Engineer: The target is bacterial methylated-DNA--protein-cysteine methyltransferase.

Target sequence: MYYFKLTVTPVGELKLVASERGLAGILWENDDPHRTRFLPQTRDDDHPILVETARQLGEYFAGARRGFELPLDFAGTDFQKKVWQALVAIPFGETRSYSQIAREIGHPLAVRAVGAANGRNPLSIVAPCHRVIGANGKLTGFAGGLTVKAFLLALETSQPLPQPGEQGAQGRAGGAVMQAD

Starting binder: MTDEEALEINRKFVAEQQGYMEENKDSLTLKEMTKVMSKKFKELKKKIDKQLEEDEEREKRRN

Predicted structure:
Amino acid sequence: MYYFKLTVTPVGELKLVASERGLAGILWENDDPHRTRFLPQTRDDDHPILVETARQLGEYFAGARRGFELPLDFAGTDFQKKVWQALVAIPFGETRSYSQIAREIGHPLAVRAVGAANGRNPLSIVAPCHRVIGANGKLTGFAGGLTVKAFLLALETSQPLPQPGEQGAQGRAGGAVMQAD
Amino acid sequence: MTDEEALEINRKFVAEQQGYMEENKDSLTLKEMTKVMSKKFKELKKKIDKQLEEDEEREKRRN
Repeated sequence: MYYFKLTVTPVGELKLVASERGLAGILWENDDPHRTRFLPQTRDDDHPILVETARQLGEYFAGARRGFELPLDFAGTDFQKKVWQALVAIPFGETRSYSQIAREIGHPLAVRAVGAANGRNPLSIVAPCHRVIGANGKLTGFAGGLTVKAFLLALETSQPLPQPGEQGAQGRAGGAVMQAD
Repeated sequence: MTDEEALEINRKFVAEQQGYMEENKDSLTLKEMTKVMSKKFKELKKKIDKQLEEDEEREKRRN
């Protein structure tokens, strides 16, 4: 059983979908109905996960949040889940190429398959498929379309929130991951 | 329209939205401001999508 809530964002109305285990989907207003499927579903505007997701999205678009703290429920193949989990690890304001993602998940020759999985990402924004770009800087493989991808990238490269001891995302984009090594 | 042109248009648009929020933070809720910004974004997206369609038509005529 899935539950859904509609929420307005600066990039349009999004459909938020939750399962009993967590946030399962963030769907664009004009999303392809064949890209994802969450059935059966019922509207629940007061669902705790969906209310919290809408709150965090509001903070993200207002420039007050750079990362999400939500329980996620990815439904897909093992390969798709590896790709989507690698997306979650991309820091705010950074990008990766499709070949970088393919290498990170242990499938360096599967670049086209990574692109296909990126385009079928059920959790737009929270699993930041917009942060994956072509090797030549091309904005391809994004379910929300070029304009939404360009908007999200522009938002993330604008001025970050003032924080003690942190001055933007430069030079330290992979630092937390490297320090955890 | 190139990807870099689309990015630059969106950078300017994001800056305008941030200015809009700053100007109205004391008189409007975030929810109210978001509805306005969503409408403006829809207009921007419509313009960019139309330009992309025209670019694709020009590419077809060259072939």

Analyst: Every structure and outcome here is predicted; none comes from measurement.

Engineer: With the starting binder as the template, how does Gln17Met/Met37Phe affect binding?

Analyst: Predicted binding suffers. In the template, Gln17 on the binder's first helix meets target Phe151, and Met37 on the second meets target Pro10. The variant cannot be placed reliably, and this pair alone doesn't show which edit is responsible.

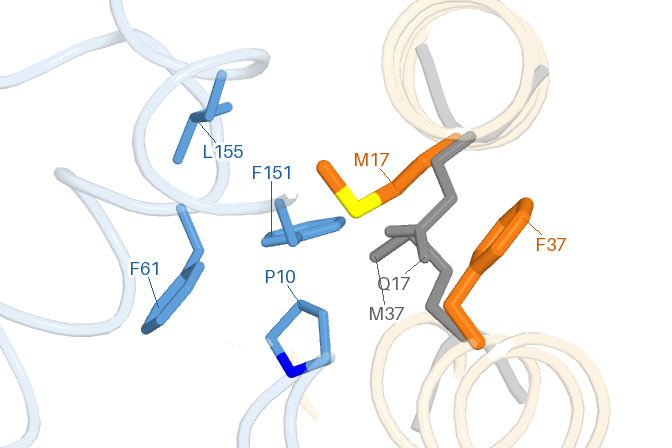
Gln17Met/Met37Phe, with old side chains gray, new ones orange, and target Pro10, Phe61, Phe151 and Leu155 blue. Only one of the repeated predictions is pictured each time, with dashes for its possible hydrogen bonds; the text goes by what most predictions agree on, which may be fewer bonds.

Engineer: Does Ser38Ala give the target a stronger partner than the template?

Analyst: No, an equivalent one is predicted. Binder Ser38 touches target Pro10 and hydrogen-bonds to the backbone of target Thr9. Alanine keeps the contact but lacks the hydroxyl, suggesting that this bond contributes little.

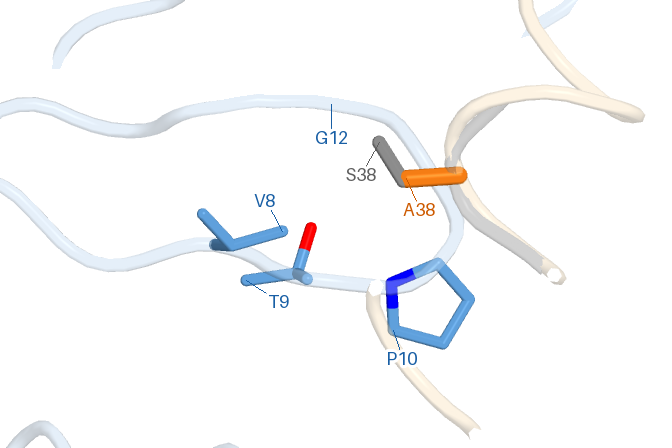
Ser38Ala beside target Val8, Thr9, Pro10 and Gly12.

Engineer: Does the Met37Phe/Leu52Gly variant outperform the template?

Analyst: No, it is predicted to underperform. Binder Met37 and Leu52 rest against target Pro10 and Leu146 respectively, while the variant has no dependable placement. Glycine removes a nonpolar side chain and can loosen a helix, but its effect isn't separated from phenylalanine's.

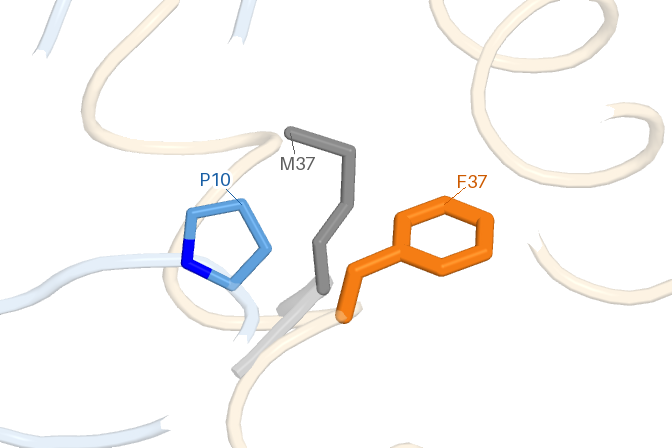
Met37Phe beside target Pro10.

Engineer: Does Asn10Asp/Arg11Glu favour binding or disfavour it?

Analyst: It disfavours predicted binding. Binder Asn10 touches target Ala150 and Phe151, and binder Arg11 touches target Ala154. The new contacts are uncertain, but two carboxylates may be poorly suited to this nonpolar helix face.

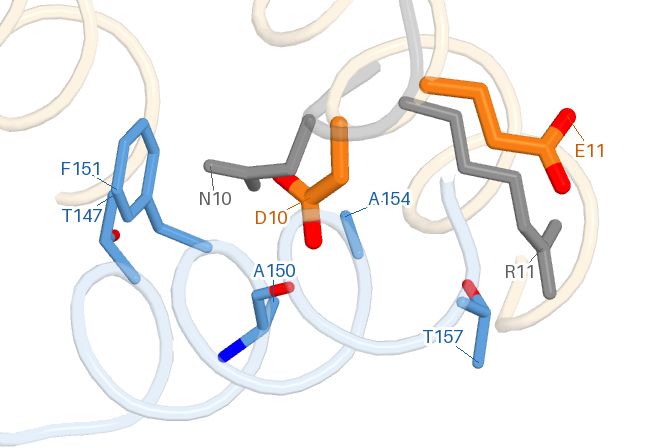
Asn10Asp/Arg11Glu laid onto the template's pose, near target Ala150, Phe151 and Ala154.

Engineer: Characterise the effect of Ser38His.

Analyst: Modelled binding is about the same. Histidine gives up serine's hydrogen bond to target Thr9, keeps target Pro10 and reaches target Val8 and Gly12. The wider contact brings no evident benefit, so the template keeps serine.

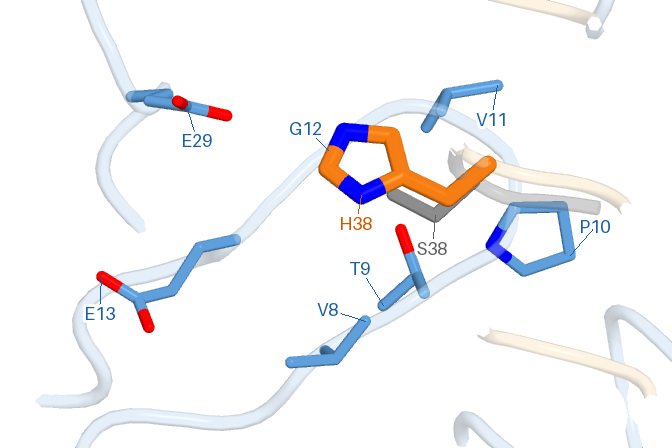
Ser38His near target Val8, Thr9, Pro10 and Gly12.

Engineer: Does Val14Ser/Thr34Arg make a stronger partner?

Analyst: No, a weaker one is expected. Binder Val14 nestles among target Phe151, Ala154 and Leu155, and binder Thr34 lies along target Val8, Thr9 and Pro10. No trustworthy arrangement emerges for the variant. Serine may sacrifice hydrophobic contact, arginine may crowd its site, or both.

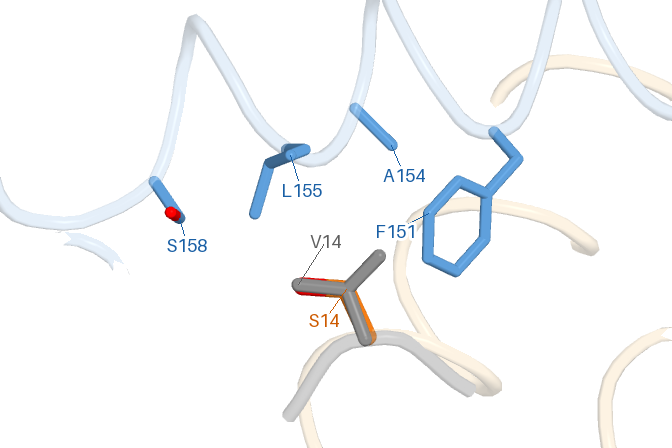
Val14Ser laid onto the template's pose, near target Phe151, Ala154 and Leu155.

Engineer: Does Leu7Phe outperform the template?

Analyst: No, it underperforms in the prediction. Binder Leu7 lies against target Ala150 and Leu153, while phenylalanine's contacts are unresolved. Both side chains are hydrophobic, so the ring's size or shape may be the difficulty.

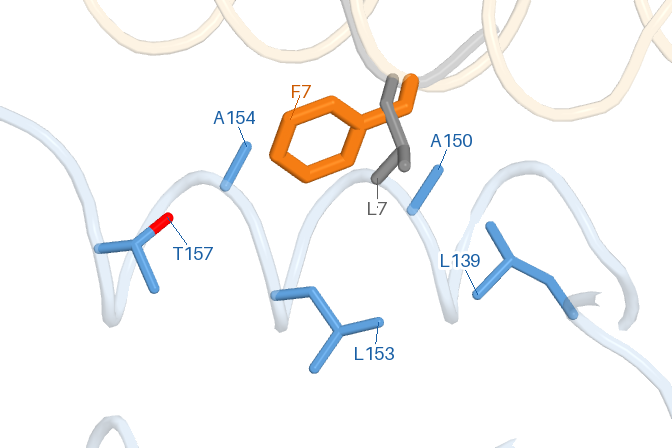
Leu7Phe near target Leu139, Ala150 and Leu153.

Engineer: Is Ala6Glu favourable or unfavourable?

Analyst: Unfavourable for computed binding. Binder Ala6, on the first helix, touches target Leu146, and the variant finds no convincing fit. Putting a charge against that leucine plausibly strips water from it without compensation.

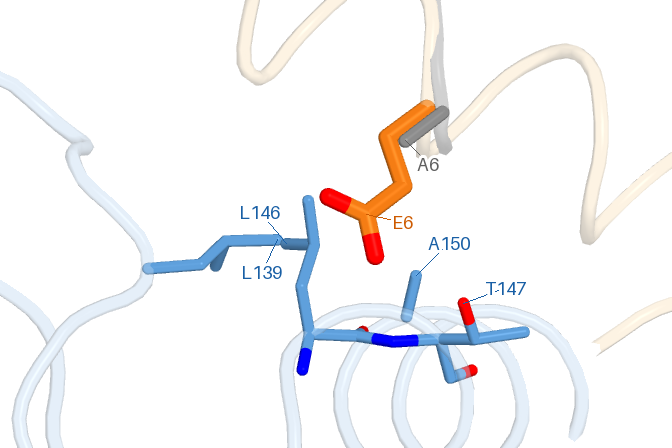
Ala6Glu laid onto the template's pose, near target Leu146 and Ala150.

Engineer: What does Lys45Glu do to binding?

Analyst: Binding is predicted to suffer. Binder Lys45, on the second helix, leans on target Thr147; where glutamate would sit is unclear. Either its shorter nonpolar stem or its reversed charge could matter.

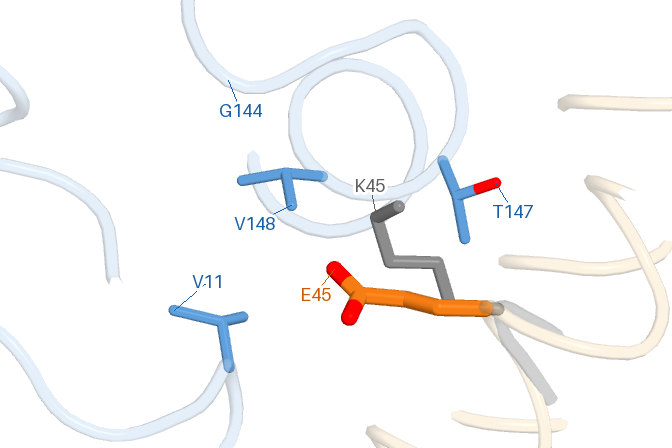
Lys45Glu laid onto the template's pose, near target Thr147 and Val148.

Engineer: Does Met37Phe alone give the target a stronger partner?

Analyst: No, a weaker one, as modelled. Methionine touches target Pro10, whereas phenylalanine leaves the binder's placement in doubt. A bulky ring may fit poorly there. This edit could account for both earlier setbacks containing it, though that doesn't clear the accompanying edits.

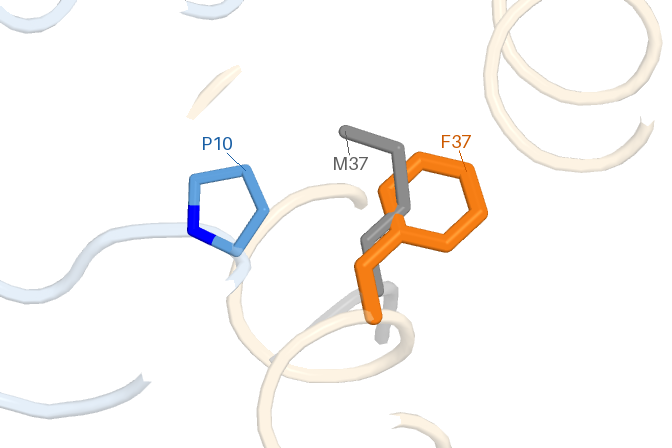
Met37Phe next to target Pro10.

Engineer: Does Met37Leu/Ser38Ala outperform the template?

Analyst: No, it is expected to underperform. Both original residues touch target Pro10, with serine also bonding to target Thr9, but the variant's contacts cannot be assigned. Since Ser38Ala alone is neutral, suspicion falls on leucine or on the combination.

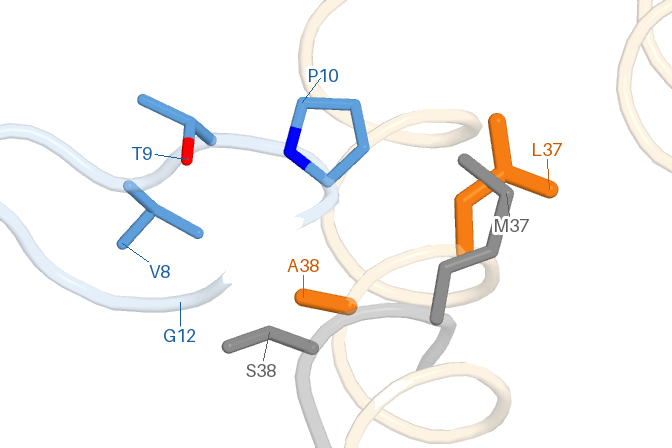
Met37Leu/Ser38Ala near target Val8, Thr9, Pro10 and Gly12.

Engineer: Does Ala6Leu favour binding or disfavour it?

Analyst: It strongly favours predicted binding, and this variant becomes the template. Leucine keeps alanine's contact with target Leu146 and extends to target Ala150, while binder Lys45 gains target Val148. Given glutamate's result, the site seems to reward added bulk when it is nonpolar.

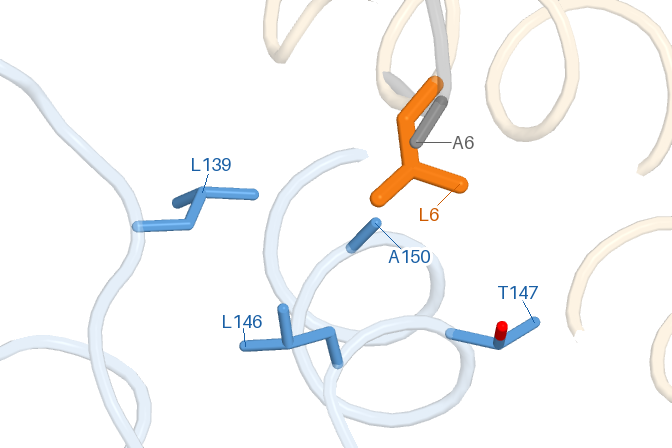
Ala6Leu near target Leu139, Leu146, Thr147 and Ala150.

Engineer: Characterise the effect of Met37Ile on this template.

Analyst: Predicted binding improves greatly, so Ile37 joins Leu6 in the template. Methionine and isoleucine both touch target Pro10, so the contacts don't explain the gain. Isoleucine is less flexible and branches next to the backbone, which may suit the proline ring better than the shapes of methionine, phenylalanine or leucine.

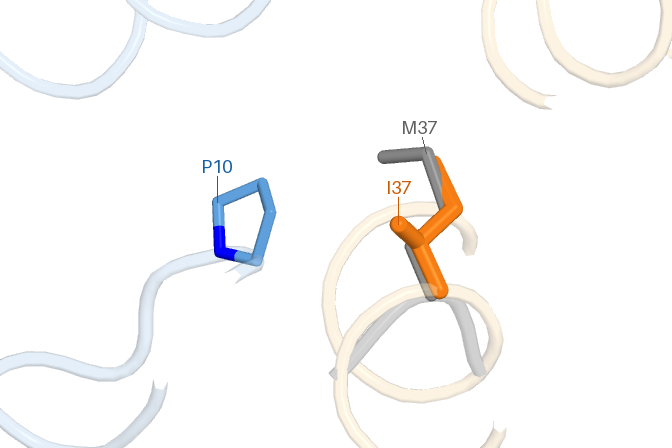
Met37Ile beside target Pro10.

Engineer: Does Asn10Ala/Gln17Met make a stronger partner than that template?

Analyst: Yes, a stronger one is predicted, and both edits carry forward. At binder position 10, alanine keeps target Ala150 but loses target Phe151. Binder Gln17 has no consistent contact in the outgoing template, whereas methionine spans target Pro10 and Phe151. Replacing polar amides may suit this nonpolar surface, but neither edit can be credited alone.

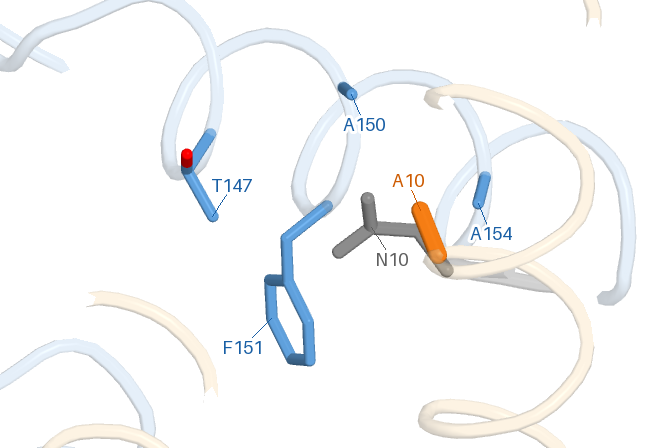
Asn10Ala near target Thr147, Ala150, Phe151 and Ala154.

Engineer: Does Asp3Tyr outperform the updated template?

Analyst: No, it is computed to underperform, so aspartate stays. Binder Asp3, early in the first helix, touches target Leu139 and hydrogen-bonds to its backbone. Tyrosine touches target Lys138 and Leu139 without that bond, and binder Leu52 gains target Leu146. The lost bond may outweigh the added contacts.

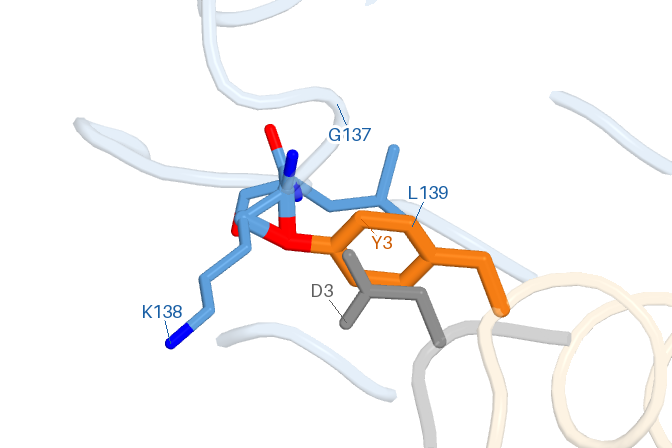
Asp3Tyr near target Gly137, Lys138 and Leu139.

Engineer: Which design is best overall?

Analyst: The one carrying Ala6Leu/Asn10Ala/Gln17Met/Met37Ile. It is predicted to bind far better than the starting binder, and its interface is modelled with confidence.

Final sequence: MTDEELLEIARKFVAEMQGYMEENKDSLTLKEMTKVISKKFKELKKKIDKQLEEDEEREKRRN

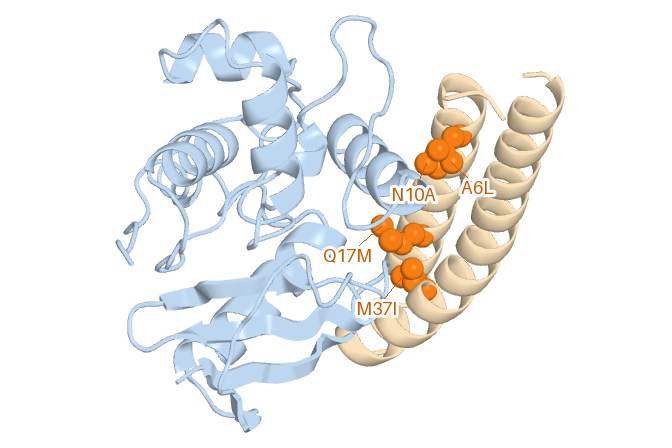
The final complex, with the target pale blue, the binder pale orange and side chains that differ from the start as orange spheres.

Engineer: What does this target want from a binder?

Analyst: The predictions favour well-fitted nonpolar side chains covering the target's Pro10 loop and its helix from Leu146 to Leu155. The clearest gains come from binder Leu6 against target Leu146 and Ala150, and binder Ile37 against target Pro10. Binder Ala10 and Met17 help as a pair.

Binder Leu7, Phe13 and Val14 line the target helix, and binder Phe41 bridges helix and loop, though the roles of Phe13 and Phe41 rest on contacts alone. Among the binder's polar residues, the predictions favour keeping Asp3, a hydrogen-bond acceptor, and the long Lys45, while position 38 accepts serine, alanine or histidine.

They argue against glutamate at binder positions 6 or 45, phenylalanine at 7 or 37, and tyrosine at 3. Asn10Asp/Arg11Glu, Val14Ser/Thr34Arg and Met37Leu/Ser38Ala are disfavoured as pairs. Hydrophobicity alone appears insufficient: the side chain's shape must also suit its site.